Q: What is the starting design, and how does it sit?

A: It is an antibody Fv against a GAF domain-containing protein from Planctobacterium marinum.

Target: MDPLFKLNTCLTNPDLSGQQKLEMVCATVHKLIPGADRVSLWLFNESKSQVSSLICFDATSKSWCDQITLRREDFGIYFDAILNREFVDAPDAATHPDTKCFNESYFTPLNIQSLLDYILHRNFEPQGILCCESVGRQVHWSEEDKQTLKKIARSCSFFFNLSTN

Starting Fv: VH: QVQLKQSGPGLVQPSQSLSITCTVSGFSLTSYGVHWVRQSPGKGLEWLGVIWGGGSTIYNTPFTSRLSINKDNSKSQVFFKMNSLQSNDTAIYYCARSFSNELSYLDYWGQGTLVTVSA VL: DILLTQSPVILSVSPGERVSFSCRASQSVTVLLHWYQQRTNGSPRLLIKYAWLEEDGIPSRFSGSGSGTDFTLSINSVESEDIADYYCQQSRSAPLTFGAGTKLELK

Folding the sequences together gives this model.
């Protein structure tokens, strides 16, 4: 059975909690994309001046990470990149011009080597980010990996009224 | 690496209390639920209750009067206590982790503690 | 409480055969049904979560399907290491409940 079809069926199910849906997204990304050691979903505030994690799964520790808020004033180059280009493909995240700003505070402490992020939309506006990261090794994301993550990001955009409570 | 290791006695006299300590490693008790499940020939796998990351508990209705689950987050220990044991409480008792602070699957299980209540 | 009925009680198969385990819920659990393997003298081991989502490290020969009340665990080519008891568990509502299990044995 196609995992993407099953995921979409679950994401539209009103009997599942928002937490369960977010967990299924993270598990599906980790399963389908080689090197997706960390998978997280992030939500922008209304002004797009900061982004806060909704959920973060770290497969290397089999654990969910604490909520983090990132401010645009600290990471403006990344914010501009993801908001304008709608994705960031950084096989060498430490040197990538759009992501190297994260080196000291985020990549180095967590040993993150590669990053693949896609924007999440609602009503033609950026709403959040689906983030996929490797730990301890560099990953060159294949075209298939990028298309898979993009499809999942579009499915999540269908649901991301979950955190406006 | 996620592990749950259990201690506790093997033999219990009728009407006495059972205490089992589940010591966890590889995750924080503040973020996960720890459940208790027992397994017996007569009733199979039977859920007893859960302690959530924030410390709240849910007990299975038949056990509410005699079951207590507590924890010490700093020691990474969950404490199971059940009073007034009878012979039909003979079972293997497990602690198991839930993935989130909601009812879910149980992804890691302790090794089990065989508890025999003498007749 | 939600009752889970597993069938058959025992499956006897030859190595390499496909086998299926059935779990039926007394009321809809949506996809909140999970499968475990338990070998002799071992603890339960999570195989499948949310009816169809394979746990990390589980051999690809295992798969799950179903929603609502009817669920199936399948092994597409049984190996000797698959000799075990298999249990379904629902998480739709407290109390969590388990099926009585299906024993897999080799002929």
């Amino acid at each position: 059975m196609d995992p993407l079809f099953k995921l979409n069926t679950c994401l539209t199910n009103p009997d599942l909690s928002g937490q369960q849906k977010l967990e299924m997204v993270c598990a599906t990304v980790h399963k389908l994309i080689p090197g997706a050691d960390r998978v997280s979903l992030w939500l922008f505030n209304e002004s797009k001046s900061q982004v806060s994690s909704l959920i973060c799964f770290d497969a290397t520790s089999k654990s969910w990470c604490d909520q983090i808020t990132l401010r645009r004033e600290d990471f403006g180059i990344y914010f501009d990149a993801i908001l304008n280009r709608e994705f960031v493909d950084a096989p060498d995240a430490a040197t990538h011009p759009d992501t190297k700003c994260f080196n000291e505070s985020y990549f180095t402490p967590l040993n993150i080597q590669s990053l693949l992020d896609y924007i999440l939309h609602r009503n033609f506006e950026p709403q959040g980010i689906l983030c996929c990261e490797s730990v301890g090794r560099q990953v060159h994301w294949s075209e298939e990996d990028k298309q898979t993550l993009k499809k999942i990001a579009r499915s999540c955009s269908f649901f991301f009224n979950l955190s406006t409570n | 690496q996620v592990q749950l290791k259990q201690s506790g006695p093997g033999l219990v006299q009728p009407s006495q209390s059972l205490s089992i300590t589940c010591t966890v490693s590889g995750f924080s008790l503040t973020s996960y639920g720890v459940h208790w499940v027992r397994q017996s020939p007569g009733k199979g796998l039977e859920w007893l209750g859960v302690i959530w990351g924030g410390g709240s508990t849910i007990y299975n209705t038949p056990f509410t009067s005699r079951l207590s689950i507590n924890k010490d987050n700093s020691k990474s220990q969950v404490f199971f206590k059940m009073n007034s044991l009878q012979s039909n409480d003979t079972a293997i008792y497990y602690c198991a982790r839930s993935f989130s602070n909601e009812l879910s699957y149980l992804d890691y299980w302790g090794q089990g503690t065989l508890v025999t209540v003498s007749a | 409480d939600i009752l889970l009925t597993q069938s058959p009680v025992i499956l006897s198969v030859s190595p390499g055969e496909r086998v299926s385990f059935s779990c039926r819920a007394s009321q809809s659990v949506t996809v909140l049904l999970h499968w475990y393997q338990q070998r002799t003298n071992g603890s339960p081991r999570l195989l499948i979560k949310y009816a169809w989502l394979e746990e990390d490290g589980i051999p690809s020969r295992f798969s799950g399907s179903g929603s609502g009340t009817d669920f199936t665990l399948s092994i597409n080519s049984v190996e000797s290491e698959d000799i075990a008891d298999y249990y379904c568990q629902q998480s739709r509502s407290a109390p969590l409940t388990f099926g009585a299990g299906t024993k897999l044995e080799l002929k």

The structures and effects described here all come from computation, with nothing measured experimentally. H: and L: mark the antibody's heavy and light chains, each numbered sequentially; residues without a prefix are the target's.

The light chain lies across helical residues including K6, C10, M24 and A27, with salt bridges from L:E54 to K31 and L:D56 to K62. The heavy chain reaches S17, E23 and the strand residues F57 and W64. This design is the first template, the best so far from which each mutant is made.

Q: How does H:E102D compare with the template in affinity?

A: It is predicted to fall short. In CDR-H3, H:E102 hydrogen-bonds to S17. Aspartate keeps the charge but is one carbon shorter, so reach may matter, though the mutant has no reliable pose to confirm this.

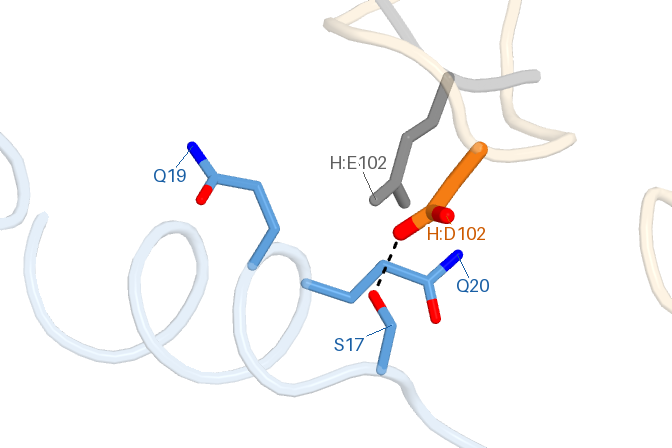
H:E102D near S17, Q19 and Q20, with the old side chain gray, the new one orange and target residues blue. The close-ups each come from a single predicted structure, whose polar contacts are dashed; some don't hold up in repeat predictions, and the text doesn't count them.

Q: H:E102T would impair recognition of the target. True?

A: True, and severely, according to the prediction. Threonine has neither glutamate's length nor its charge, and both may help beside S17. This pose is also too uncertain to read contacts from.

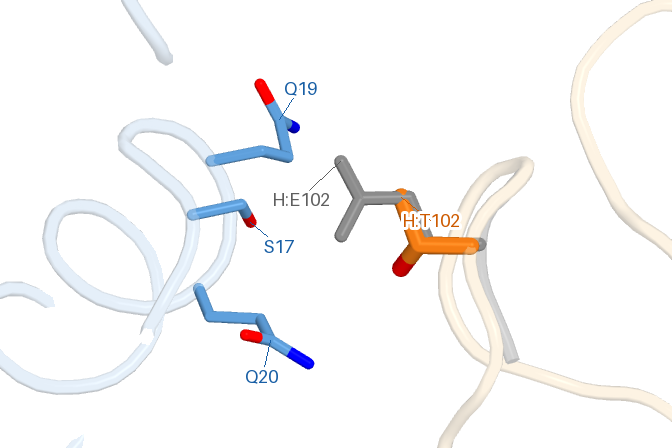
H:E102T with S17, Q19 and Q20.

Q: Does H:F99W improve complementarity at the interface?

A: No, predicted binding is essentially unchanged. In CDR-H3, phenylalanine rests against E23, F57 and W64, whereas tryptophan touches Q19 and W64. Either aromatic seems to serve, and H:F99 stays.

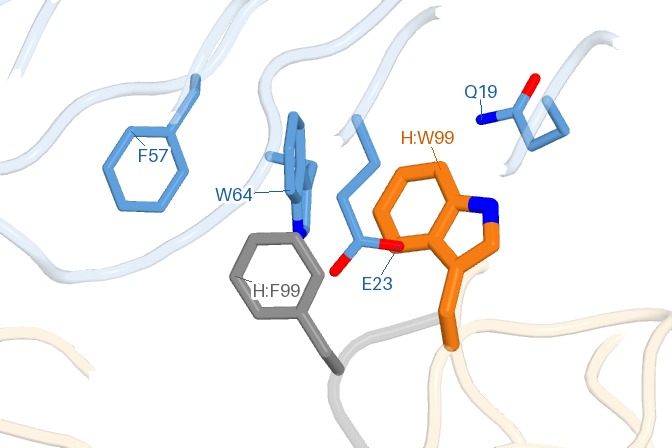
H:F99W among Q19, E23, F57 and W64.

Q: Is L:D56A deleterious to binding?

A: No, it is predicted to be advantageous, and it joins the template. The CDR-L2 aspartate has a hydrogen bond to H30 and a salt bridge to K62, while alanine only grazes them. Nearby, L:L53 gains contact with M24 and L:Y50 loses its packing against E23. The aspartate's bonds may not repay the cost of pulling a charge out of water.

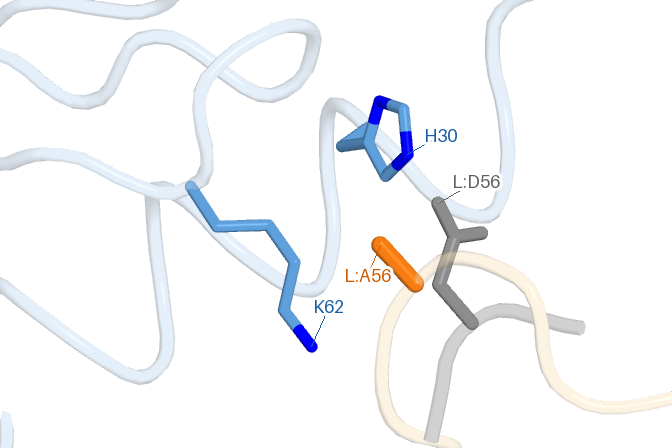
L:D56A beside H30 and K62.

Q: Would ordering L:Y50F give me a better binder?

A: Yes, a much better one by prediction, so it is carried forward. This CDR-L2 tyrosine lies against Q20 and M24 and hydrogen-bonds to E23. Phenylalanine gives up that bond and packs against E23 and M24. New contacts join L:V31 to M24, L:L32 to Q20 and H:S100 to Q19, while H:F99 loses a contact with Q19. Shedding the hydroxyl plausibly lets the surrounding side chains settle more snugly.

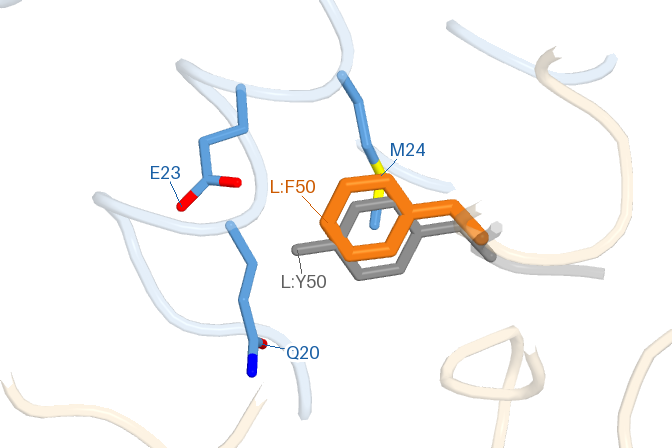
L:Y50F with Q20, E23 and M24.

Q: How does L:L32N measure up against the template?

A: Its predicted affinity is lower. The CDR-L1 leucine covers L16 and Q20; asparagine offers just a hydrogen bond to Q20. The contacts of L:V31 with M24 and L:L53 with T28 also disappear, as does a backbone hydrogen bond from L:G66 to K6. One polar bond seems a poor exchange for nonpolar packing here.

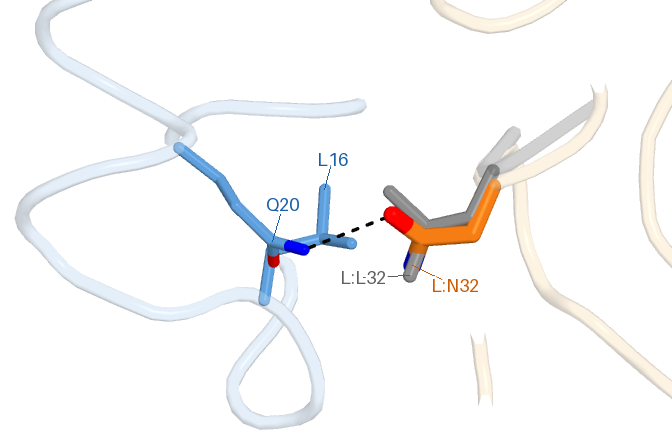
L:L32N next to L16 and Q20.

Q: Is it true that H:Y108W would impair recognition?

A: No, modelled recognition holds steady. Either ring at this CDR-H3 position leans on K62, although L:E55 loses its contact with that lysine in the mutant. The larger ring offers no evident benefit, so tyrosine stays.

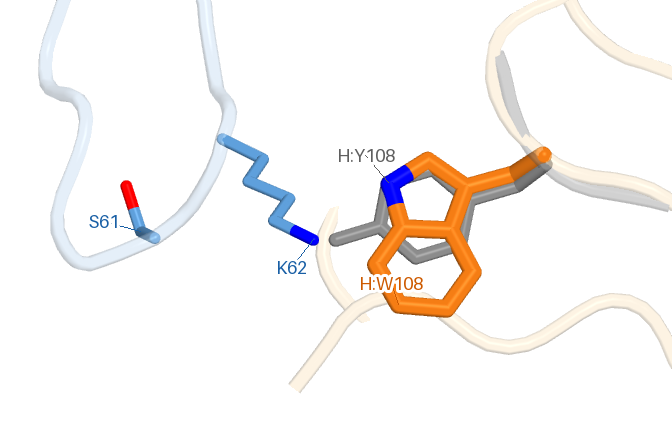
H:Y108W near S61 and K62.

Q: Does L:W52V improve the fit to the target?

A: No, predicted binding worsens sharply. The CDR-L2 tryptophan sits against K6 and C10 on the helical face. Valine is probably too small to cover that surface, but no dependable pose emerges for the mutant.

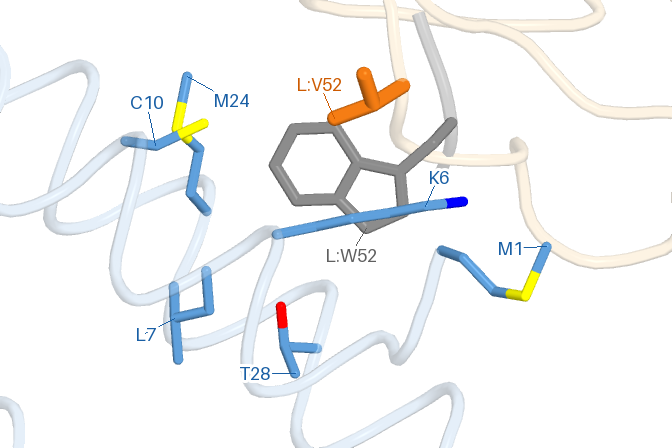
L:W52V with M1, K6, L7, C10, M24 and T28.

Q: Does H:S100G harm binding?

A: No, it is computed to help, and the template now includes it. The CDR-H3 serine touches Q19, whereas glycine makes no consistent contact. H:R97 gains a hydrogen bond to S63, while three contacts go: L:L53 with T28, L:E55 with K62 and L:G66 with K6. Glycine's backbone freedom may let the loop sit better, though the contacts alone do not explain the gain.

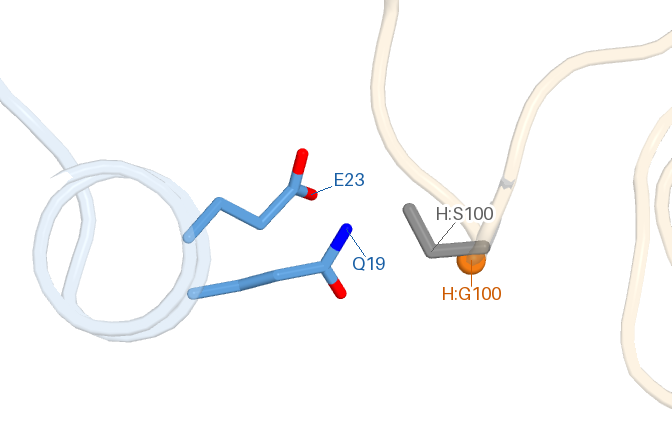
H:S100G near Q19 and E23.

Q: Would I get a better binder by ordering L:A56Q?

A: No, a worse one is expected. In the current template, the alanine nestles against F57 and A59. Glutamine touches H30, A59 and K62 and hydrogen-bonds to the backbone of A59, but leaves F57. With both aspartate and glutamine trailing alanine, this spot appears to prefer a small nonpolar group.

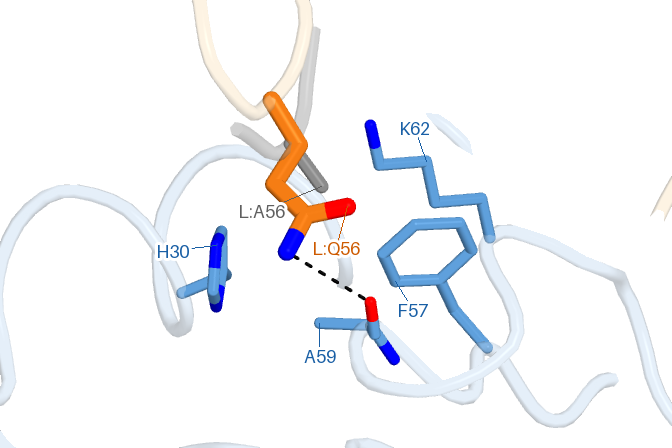
L:A56Q among H30, F57, A59 and K62.

Q: Where does H:Y105A stand in affinity relative to the template?

A: Below it, in the prediction. This CDR-H3 tyrosine hydrogen-bonds to E23, and alanine makes no lasting contact with the target. H:F99 picks up packing against E23, apparently too little to compensate. Since L:Y50F has already removed one hydroxyl partner of E23, the remaining one may be especially valuable.

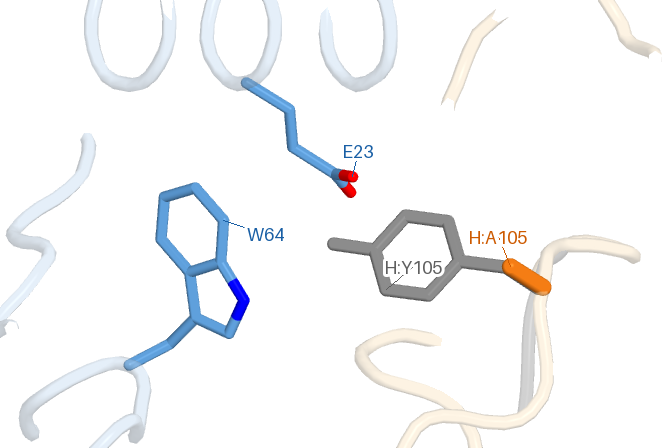
H:Y105A with E23 and W64.

Q: L:T30M would weaken recognition. True?

A: Not true; predicted recognition stays about level. The CDR-L1 threonine only brushes the loop residues N13, D15 and L16, while methionine packs against D15 and L16. The added contact may be offset by the cost of ordering a flexible side chain. Threonine stays.

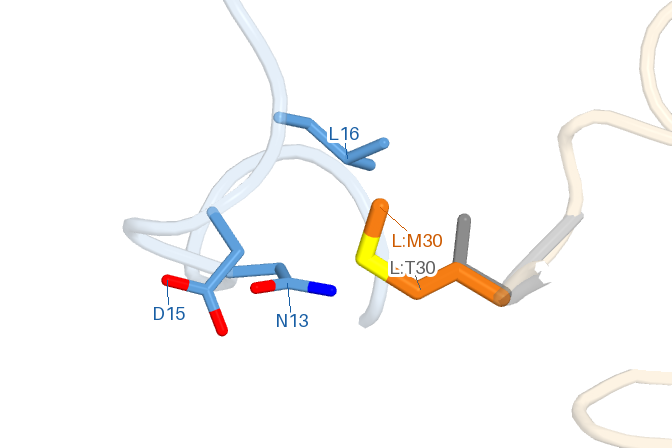
L:T30M beside N13, D15 and L16.

Q: Is complementarity improved by L:W52L?

A: No, modelled binding becomes far worse. Tryptophan now spans P3, K6, L7 and T28, and leucine retains only K6. L:L53 also loses A27, and L:A56 loses F57 and A59, although L:T30 gains D15. Being hydrophobic is apparently not enough: the broad ring seems to anchor the whole CDR-L2 loop.

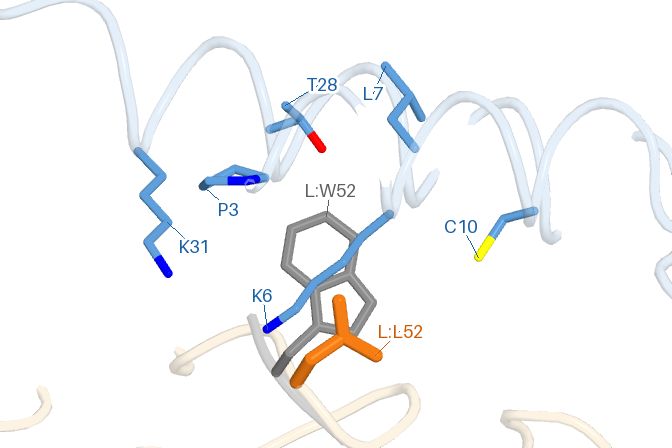
L:W52L with P3, K6, L7, C10, T28 and K31.

Q: Is H:Y32W detrimental to binding?

A: Yes, it is predicted to be. The CDR-H1 tyrosine hydrogen-bonds to the backbone of W64. Tryptophan packs against W64 without that bond, and the bond from H:R97 to S63 is lost too. This strand seems to reward a well-placed hydroxyl over extra bulk.

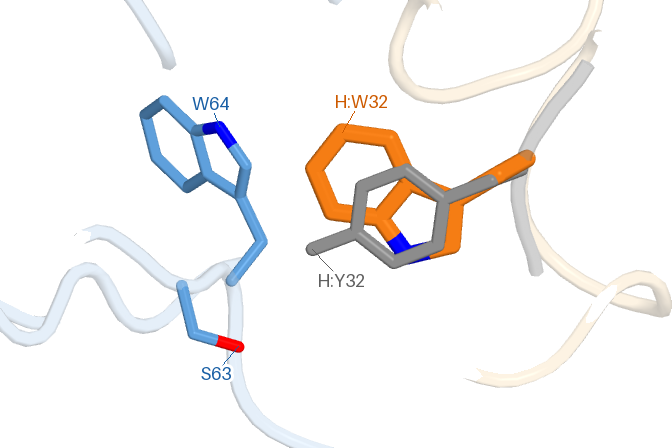
H:Y32W next to S63 and W64.

Q: If I ordered L:F50G, would I have a better binder?

A: No, the prediction is for a much worse one. Glycine removes the ring that lies on E23 and M24, and the mutant's pose is uncertain. Taken with the tyrosine comparison, this suggests that the position needs the ring but does better without the hydroxyl.

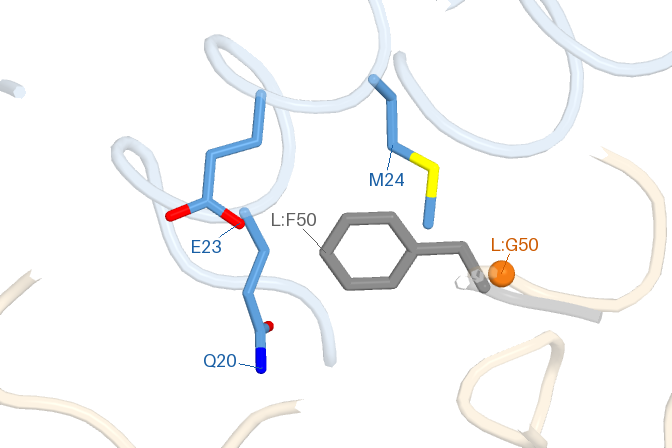
L:F50G with Q20, E23 and M24.

Q: How does the affinity of L:L53M compare with the template's?

A: It is predicted to fall far short. Leucine and methionine at this CDR-L2 position both contact M24 and A27, but in the mutant L:V31 loses C10 and L:A56 loses A59. Leucine's branched shape may seat the loop better, though these small changes hardly account for so large a drop.

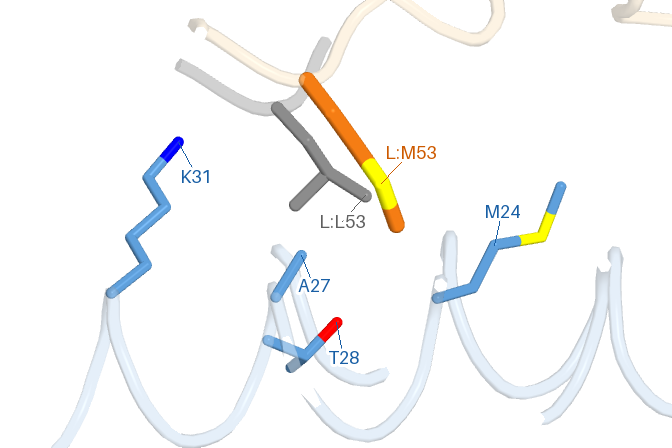
L:L53M among M24, A27, T28 and K31.

Q: L:W52Q would impair recognition. Is that so?

A: Yes, predicted recognition suffers greatly. Of tryptophan's partners P3, K6, L7 and T28, glutamine keeps only K6. L:F50 gains Q20, but L:V31 loses C10, L:L53 loses A27 and L:A56 loses A59. Like valine and leucine, glutamine probably cannot replace the wide, flat ring.

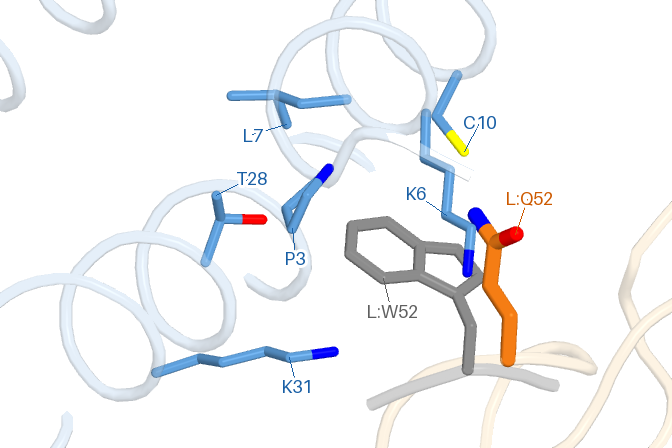
L:W52Q with P3, K6, L7, C10, T28 and K31.

Q: Which design comes out best overall?

A: The one carrying H:S100G/L:Y50F/L:D56A. It is predicted to bind far better than the starting design, and its interface is modelled with confidence.

Final Fv: VH: QVQLKQSGPGLVQPSQSLSITCTVSGFSLTSYGVHWVRQSPGKGLEWLGVIWGGGSTIYNTPFTSRLSINKDNSKSQVFFKMNSLQSNDTAIYYCARSFGNELSYLDYWGQGTLVTVSA VL: DILLTQSPVILSVSPGERVSFSCRASQSVTVLLHWYQQRTNGSPRLLIKFAWLEEAGIPSRFSGSGSGTDFTLSINSVESEDIADYYCQQSRSAPLTFGAGTKLELK

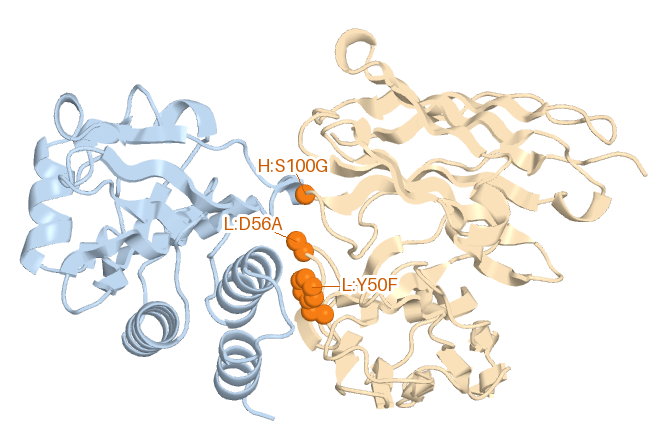
The final complex, with the target pale blue, the binder pale orange and side chains that differ from the start as orange spheres.

Q: What does this target want from a binder?

A: On the helical face, the predictions favor closely fitted, largely nonpolar side chains: tryptophan at L:52 across P3, K6, L7 and T28, phenylalanine at L:50 on E23 and M24, and leucine at L:53 on M24 and A27. Beside these, they favor leucine at L:32 over L16 and Q20, and a small alanine at L:56 against F57 and A59.

From the heavy chain they favor specific hydrogen bonds, with H:Y32 to the W64 backbone, H:E102 to S17 and H:Y105 to E23, along with glycine at H:100. H:99 and H:108 accept either aromatic tried, and L:30 takes threonine or methionine. The final model also has bonds from H:R97 to S63 and the K62 backbone, and salt bridges from L:E54 to K31 and L:R92 to D15, all untested by mutation.

The predictions argue against shrinking L:W52, L:F50, H:E102 or H:Y105, and against methionine at L:53 or tryptophan at H:32. They also discourage polar groups at L:32, L:50 and L:56, even where these form hydrogen bonds.